# A minibinder for a DUF3349 domain-containing protein from Limnothrix

Target sequence: MLLPPAIRDYVKAQFPIEQQETVLGILVNYPQDPAATAHTEQVLMAALTLAGGNLGQLKAYVEVAIEDEAELLGWAAAEGMHP

Starting binder: SLEEKMEKAFDEWLEENGLGVSNDELEAFVRENLKKFGVSDEELEAEADKFLTLFTKELQRKRLAAAQ

Folding the sequences together gives this model.
Amino acid sequence: MLLPPAIRDYVKAQFPIEQQETVLGILVNYPQDPAATAHTEQVLMAALTLAGGNLGQLKAYVEVAIEDEAELLGWAAAEGMHP
Amino acid sequence: SLEEKMEKAFDEWLEENGLGVSNDELEAFVRENLKKFGVSDEELEAEADKFLTLFTKELQRKRLAAAQ
């Protein structure tokens, strides 16, 4: 399955070249609802943004998204605000 | 237990460093403390993934609570 260009471009820009295949593999294996493709892209971009180029954190945020997408999206929405 | 030791270390680490710790700092904290508490090199990656997920949730929930 091909990932959207926005996601592929983000991975190429933010992760070391030696990690990019691993990152893409994690994202391709994310459970997808074919009726909600745009929502899945939003969730994956949120996880990528929260991880900030750190592979270990990406794994963590993807696991959170699998359990509760709404919680992950809430964290991403709050990240642009300074507490 | 390992869970109890890691939770105590995490709470203390946040008290010292605040909630603004980086993703890289949290990962390093998890790995260093797992080694300190005797986790083998063989199990380190699986345990690190587990605790990184747990503490990522706790940190983000603490950050959100503090913002309110």

Nothing here was measured in an experiment: structures and binding effects alike were computational predictions.

## The binder's third helix and the target's Ala60 and Tyr61

The first trial made the mutation p.Thr53Val in the binder's third helix, where the threonine rested against the target's Ala60. The change was computed to be favorable, and this design became the current lead. Valine kept Ala60 and also reached the target's Glu63, although binder Leu52 lost touch with the target's Gln57. The two side chains have nearly the same shape, so replacing a hydroxyl with a methyl probably suited the nonpolar alanine.

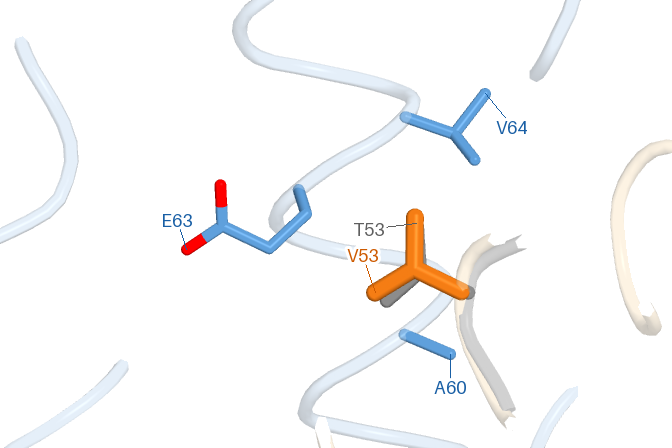
Binder mutation p.Thr53Val, with the old side chain in gray, the new one in orange, and target residues Ala60, Glu63 and Val64 in blue. Each close-up shows one of several predicted models, with close polar atoms joined by dashes; the text follows the consensus of the predictions, so the two can differ.

Trial 2 introduced p.Gln60Met, replacing a glutamine that hydrogen-bonded to the target's Tyr61 and lay against its Trp75. The variant underperformed in silico and was dropped. Methionine held on to Trp75 and extended to the target's Glu79, but the Tyr61 bond was gone. In this setting, the added packing apparently did not repay that loss.

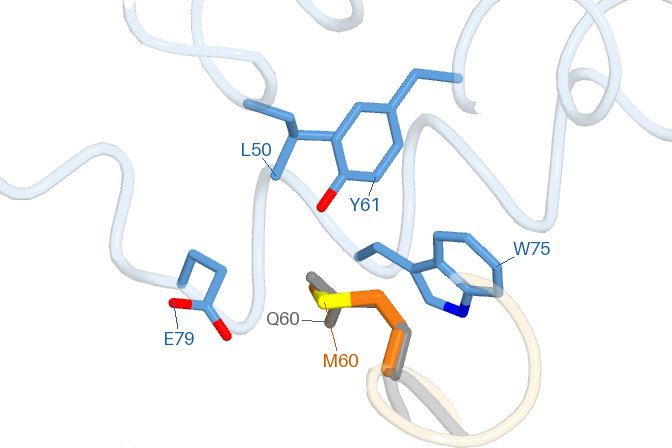
Binder mutation p.Gln60Met beside target Leu50, Tyr61, Trp75 and Glu79.

## The target's Leu50 to Lys59 stretch

Trial 3 turned to the binder's second helix with p.Asn23Asp. The asparagine hydrogen-bonded to the backbone of the target's Leu50 and Ala51 and nestled against its Asn54 and Gln57. The mutation was predicted to be severely harmful. The complex could not be modelled with confidence, so there were no new contacts to read. Asparagine's amide can donate hydrogen bonds to backbone carbonyls, whereas a charged aspartate cannot and might be repelled by them.

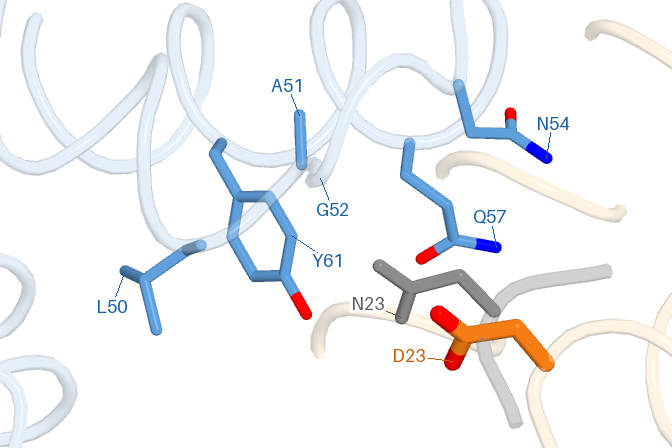
Binder mutation p.Asn23Asp near target Leu50, Ala51, Asn54 and Gln57.

In trial 4, p.Asp49Glu lengthened a third-helix side chain that formed a salt bridge with the target's Lys59. It came out behind in the prediction, and the aspartate stayed. Glutamate made the same bridge, so the contacts did not explain the difference.

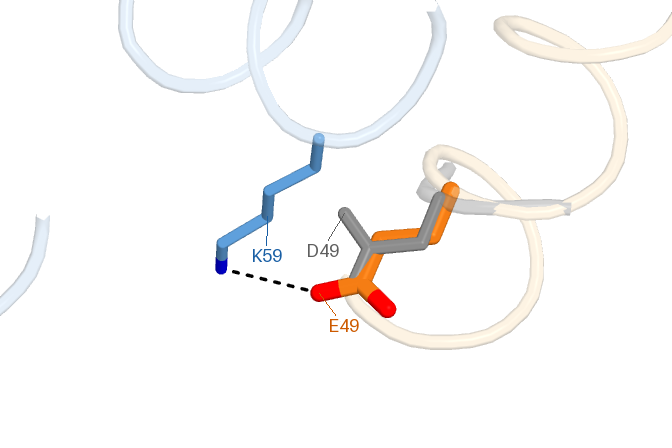
Binder mutation p.Asp49Glu opposite target Lys59.

Trial 5, p.Asn23Trp, put a large ring in place of the asparagine bonded to the target's Leu50 and Ala51 backbone. This was computed to be highly unfavorable and was discarded. Tryptophan lay against the target's Asn54, Gly56 and Gln57 without making the backbone bonds, and the binder shifted. Binder Asp24 and Glu27 lost their hydrogen bonds to Asn54, and Asp49 lost its bridge to Lys59. The ring was probably too bulky for the original arrangement.

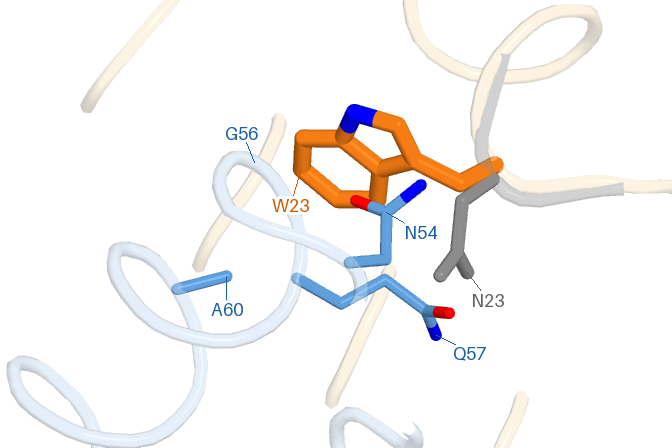
Binder mutation p.Asn23Trp with target Asn54, Gly56, Gln57 and Ala60, the old binder being laid onto the new pose.

## Around the target's Trp75 and its acidic neighbors

Trial 6 applied p.Gln60Val to the glutamine that touched the target's Tyr61 and Trp75. The design fell far behind the current lead in the prediction. Valine retained only the Trp75 contact. Being short and nonpolar, it could neither bond to Tyr61 nor stretch to Glu79, which likely left nothing to offset the loss.

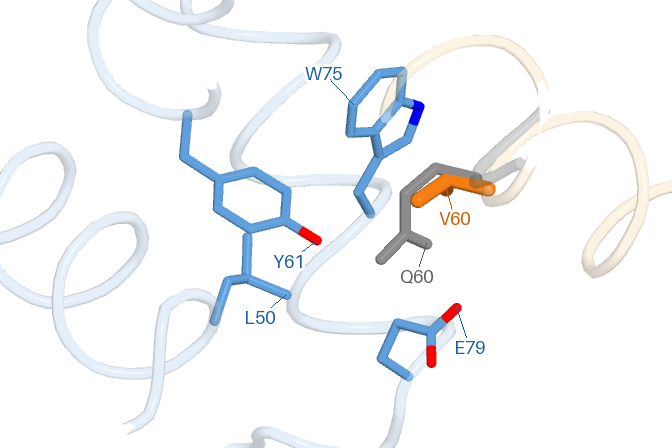
Binder mutation p.Gln60Val beside target Tyr61, Trp75 and Glu79.

Trial 7 combined p.Leu26Tyr/p.Arg63Lys. Leu26, in the binder's second helix, only grazed the target's Gln57, while Arg63, in the third, formed a salt bridge with the target's Glu79. The pair was predicted to be strongly deleterious and was not kept. Tyrosine made fuller contact with Gln57 and lysine preserved the bridge, so no missing contact accounted for the result, and neither mutation could be singled out.

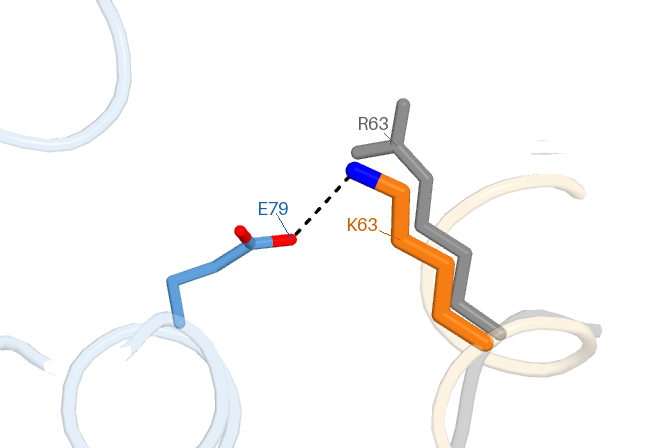
Binder mutation p.Arg63Lys opposite target Glu79.

Trial 8 made two mutations in the third helix, p.Leu54Ile/p.Lys57Arg. Leu54 had no lasting contact with the target, whereas Lys57 lay along the target's Val64 and Trp75 and paired with its Glu67. This design outperformed in silico and took over as the current lead, carrying both mutations forward along with Val53. Isoleucine likewise stayed clear of the target. Arginine kept Glu67 and Trp75 but gave up Val64. Its flat, charged guanidinium group may suit a spot between a carboxylate and an aromatic ring, though an effect of isoleucine within the binder could not be excluded.

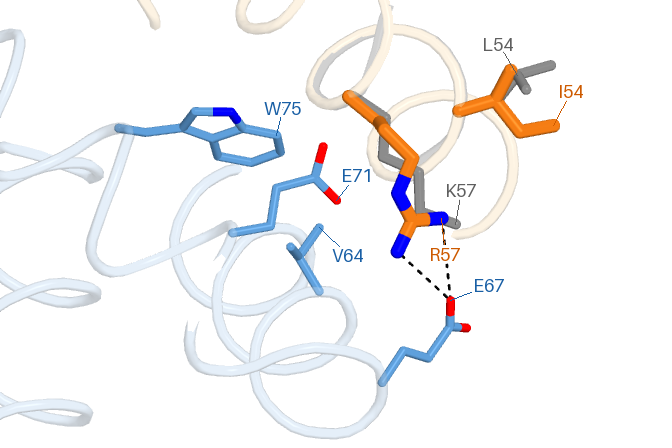
Binder mutations p.Leu54Ile/p.Lys57Arg with target Val64, Glu67, Glu71 and Trp75.

One helical turn along, trial 9 tested p.Arg61Leu at an arginine that formed a salt bridge with the target's Glu71. The prediction put it far behind, and Arg61 remained. Leucine hardly reached Glu71, which paired with binder Arg57 instead. That substitute bridge apparently fell short, suggesting that this acidic patch was better served by a positive charge at both binder positions.

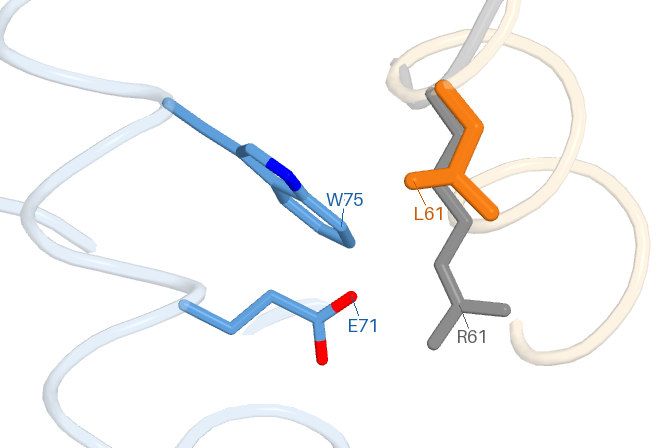
Binder mutation p.Arg61Leu near target Glu71 and Trp75.

## Beside the target's Asn54

Trial 10 brought p.Leu26Ile/p.Glu27Ala to the second helix, where the leucine skimmed the target's Gln57 and the glutamate hydrogen-bonded to its Asn54. Together they were predicted to be roughly neutral, and the current lead stood. Isoleucine was just as marginal a contact, alanine merely brushed Asn54, and binder Asn23 gained a contact with the target's Ala51. The Glu27 bond therefore seemed dispensable, perhaps because binder Asp24 also bonded to Asn54, although the two mutations could have offset each other.

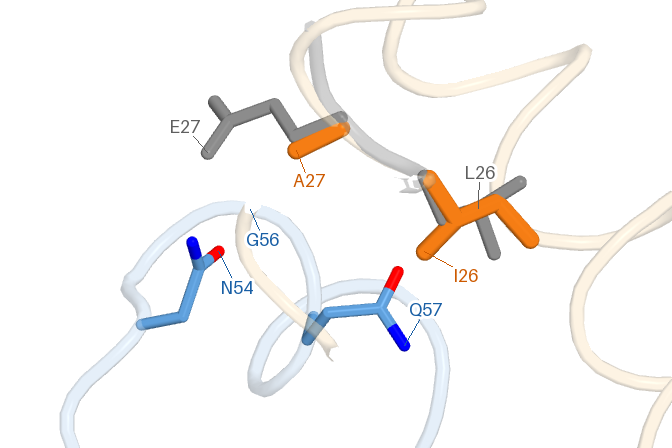
Binder mutations p.Leu26Ile/p.Glu27Ala with target Asn54, Gly56 and Gln57.

## Along the third helix, from the target's Gly56 to Glu79

Trial 11 repeated p.Gln60Met, now in a binder carrying Ile54 and Arg57. As before, the glutamine bonded to the target's Tyr61 and touched its Trp75. This time the mutation was predicted to be helpful, and it joined the current lead. Methionine again traded the Tyr61 bond for contact with Glu79 while keeping Trp75, so its own contacts did not explain the reversal. Possibly Arg57, which also leaned on Trp75, made a better neighbor for it than lysine had. A mutation's predicted worth could thus depend on the rest of the binder.

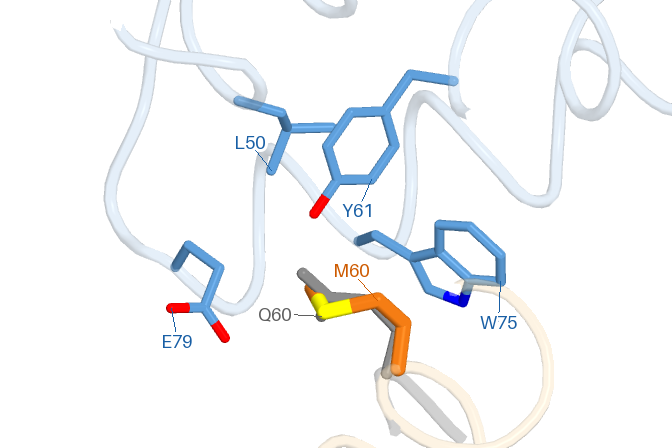
Binder mutation p.Gln60Met with target Leu50, Tyr61, Trp75 and Glu79.

In trial 12, p.Leu52Pro/p.Arg61Ser replaced a leucine resting on the target's Gly56 and the arginine paired with its Glu71. The combination underperformed by a wide margin in silico and was set aside. Proline made only glancing contact with the target's Gln57 and Ala60, serine made no consistent contact, and binder Thr56 came away from Ala60. Arg57 again picked up Glu71. Proline tends to disrupt helices, and removing Arg61 had already been costly in the prediction, so either mutation or both could have been responsible.

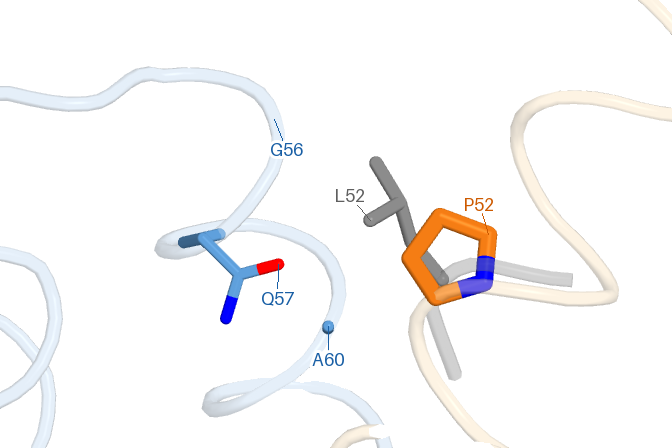
Binder mutation p.Leu52Pro near target Gly56, Gln57 and Ala60.

## The target's Gln57 and the loop before it

Trial 13 joined p.Asn23Asp/p.Arg57Lys. In the current lead, Asn23 hydrogen-bonded to the target's Gln57 as well as the Leu50 and Ala51 backbone, and touched Ala51 and Asn54. Arg57 engaged the target's Glu67 and Trp75. The pair was computed to be very unfavorable and was rejected.

Aspartate lost the bonds to Leu50 and Ala51, instead bonding to the target's Tyr61 and keeping Gln57 through packing and a backbone hydrogen bond. Lysine retained Glu67 but not Trp75. Binder Met60 and Arg63 both lost the target's Glu79, while Arg61 settled against Glu71. Given trial 3, aspartate was the likelier cause, but lysine's share could not be separated.

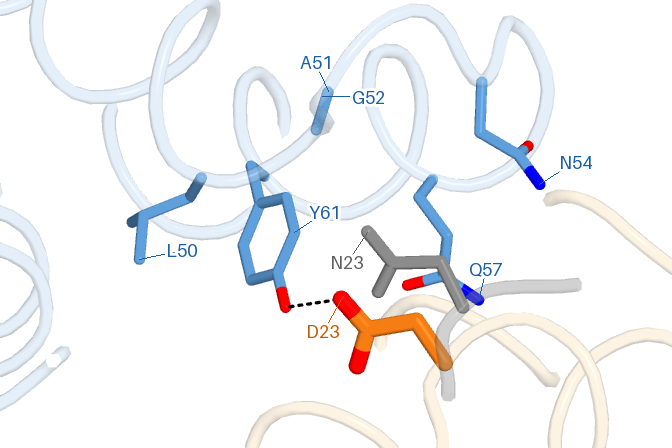
Binder mutation p.Asn23Asp with target Leu50, Ala51, Gln57 and Tyr61.

Trial 14 tested p.Leu26Phe alone, at the leucine that sat just within reach of the target's Gln57. It was predicted to be deleterious, so leucine stayed. Like tyrosine earlier, phenylalanine made firmer contact with Gln57, yet more contact brought no predicted benefit. An aromatic ring may have crowded this polar spot, which would also fit the apparent tolerance of isoleucine.

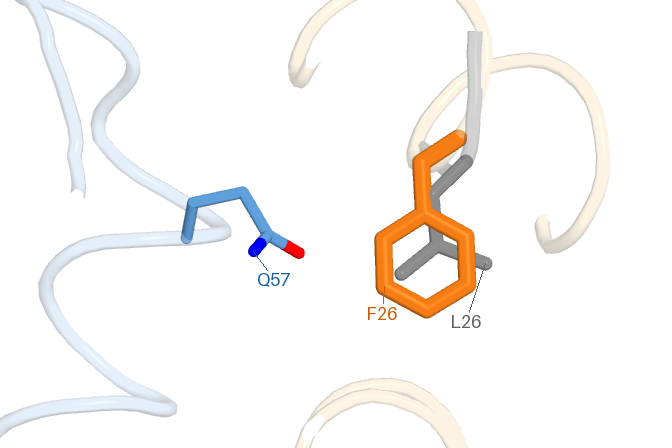
Binder mutation p.Leu26Phe next to target Gln57.

With p.Asn23Ser, trial 15 shortened the side chain that bonded to the target's Leu50, Ala51 and Gln57. The variant came out far behind in the prediction and went no further. Serine still touched Asn54 and Gln57 but made none of those hydrogen bonds. Its hydroxyl can act as a donor but was probably too short to reach. Taken with aspartate and tryptophan, this suggested that the site needed both the size and the amide of asparagine.

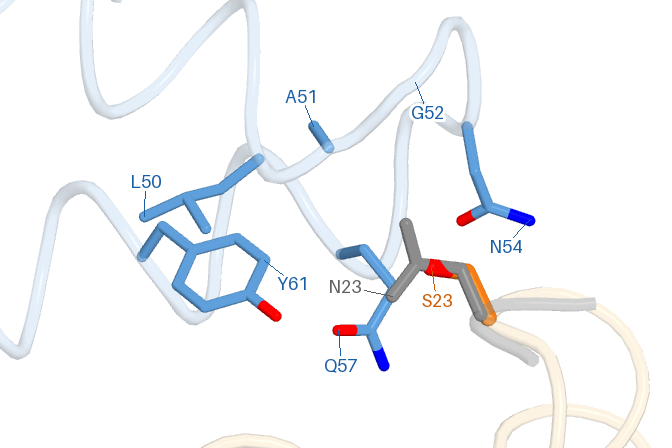
Binder mutation p.Asn23Ser near target Leu50, Ala51, Asn54 and Gln57.

## The surface around the target's Trp75

Trial 16 made p.Arg57Ser at the arginine that paired with the target's Glu67 and leaned on its Trp75. This was predicted to be markedly harmful, and arginine was retained. Serine lost the salt bridge and came only faintly into contact with the target's Val64 and Trp75. The position appeared to need length and positive charge, which both lysine and arginine had supplied.

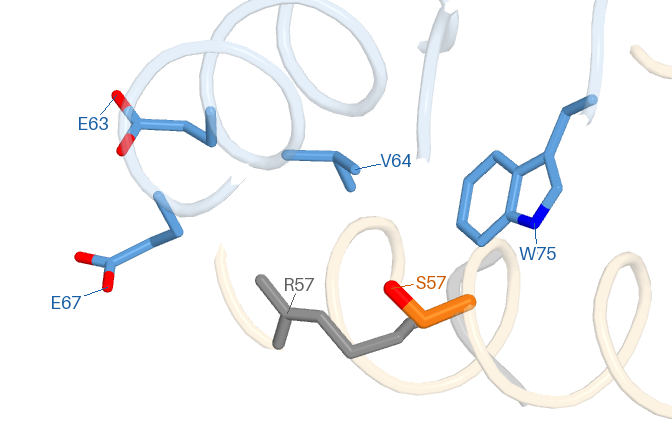
Binder mutation p.Arg57Ser with target Val64, Glu67 and Trp75.

Trial 17, p.Met60Val, changed the methionine spanning the target's Trp75 and Glu79. It underperformed badly in silico, leaving the current lead in place. Valine touched Trp75 alone, and binder Asn23 lost its bond to the target's Gln57, although Arg57 gained a bridge to Glu71. As in trial 6, nonpolar character was apparently not enough without reach, and valine's branched shape may also have sat poorly at this point in the helix.

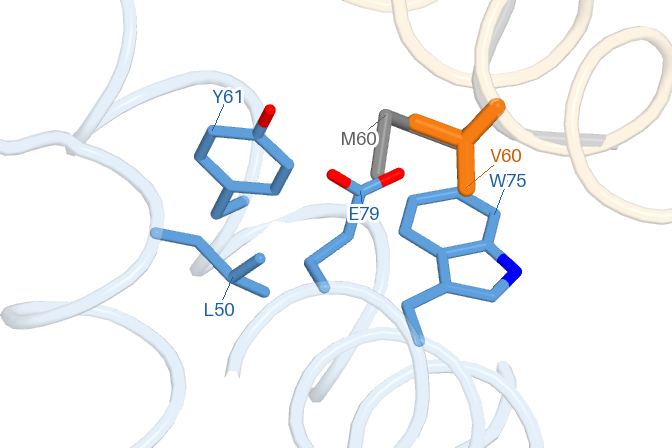
Binder mutation p.Met60Val beside target Tyr61, Trp75 and Glu79.

Trial 18 altered both contacting helices with p.Asp24Val/p.Leu64Tyr. Asp24 hydrogen-bonded to the target's Asn54, and Leu64 lightly brushed its Trp75 and Ala78. The design was computed to be much less favorable and was not adopted. Valine had no dependable target contact, while tyrosine pressed against Trp75 and Ala78, and binder Arg61 added packing with Glu71 and Trp75. Meanwhile, binder Asn23 lost its contact with Asn54, Thr56 its bond to Gln57, and Arg57 its contact with Trp75. Gains at the edge seemed to come at the center's expense, though the trial could not show which mutation was responsible.

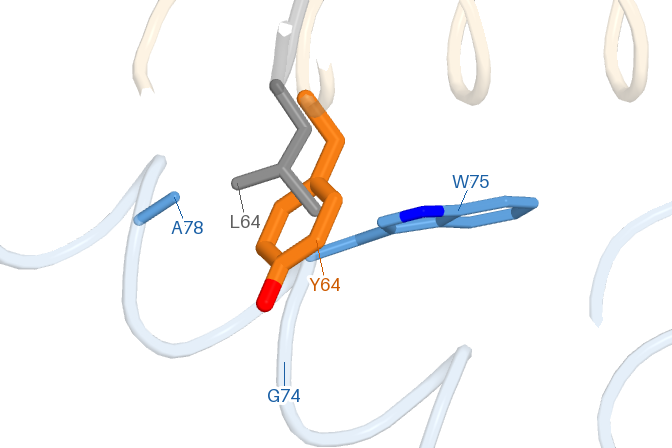
Binder mutation p.Leu64Tyr near target Gly74, Trp75 and Ala78.

## Facing the target's Gln57, Ala60 and Tyr61

Trial 19 introduced p.Thr56Met/p.Ala67Arg. Binder Thr56 hydrogen-bonded to the target's Gln57 and fitted against its Ala60 and Tyr61, whereas Ala67, near the binder's end, had no regular target contact. The prediction placed this design far behind, and it was dropped. No reliable model of the complex emerged. A longer side chain with no hydroxyl at the snug position 56 was a plausible cause, but neither mutation was tested alone.

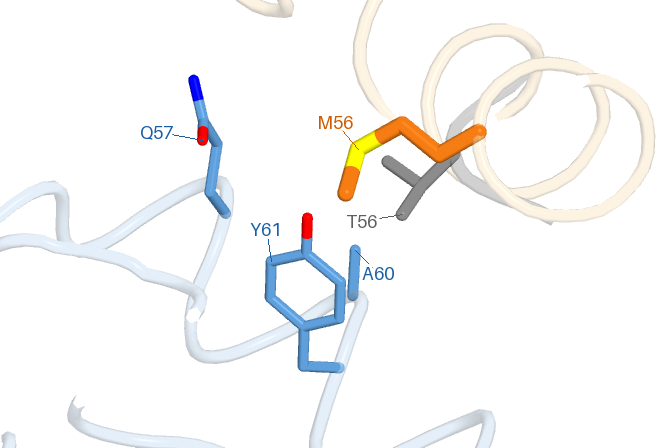
Binder mutation p.Thr56Met with target Gln57, Ala60 and Tyr61.

## What the target asked of a binder

The best design was that of trial 11, carrying p.Thr53Val/p.Leu54Ile/p.Lys57Arg/p.Gln60Met. It far outperformed the starting binder in silico, and its interface was predicted with confidence.

Final binder: SLEEKMEKAFDEWLEENGLGVSNDELEAFVRENLKKFGVSDEELEAEADKFLVIFTRELMRKRLAAAQ

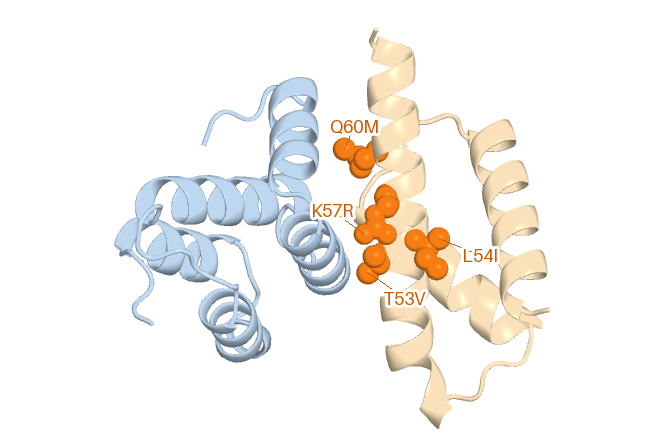
The whole final complex, with the target in pale blue, the binder in pale orange, and the side chains that differ from the start as orange spheres.

On the binder's second helix, the predictions favored asparagine at position 23, bonded to the target's Leu50 and Ala51 backbone and to Gln57. Acidic, smaller and bulkier replacements were all strongly disfavored. Binder Asp24 and Glu27 bonded to the target's Asn54, with Glu27 seemingly the more expendable, and position 26 did better with an aliphatic side chain than an aromatic one.

On the third helix, the predictions favored compact residues facing the target's Ala60: valine at 53 and, less certainly, threonine at 56, with Leu52 nearby over the target's Gly56. Around the target's Trp75 they favored long side chains, with methionine preferred at 60 only once Ile54 and Arg57 were present. Complementary charges completed the interface, with binder Arg57, Arg61 and Arg63 meeting the target's Glu67, Glu71 and Glu79, and binder Asp49, in preference to glutamate, meeting its Lys59.

The changes to avoid, according to the predictions, were replacing Asn23, shortening the side chain at 57 or 60, and removing the positive charge at 57 or 61. Proline at 52, methionine at 56 and tyrosine at 64 also deserved caution, though each appeared only alongside another mutation.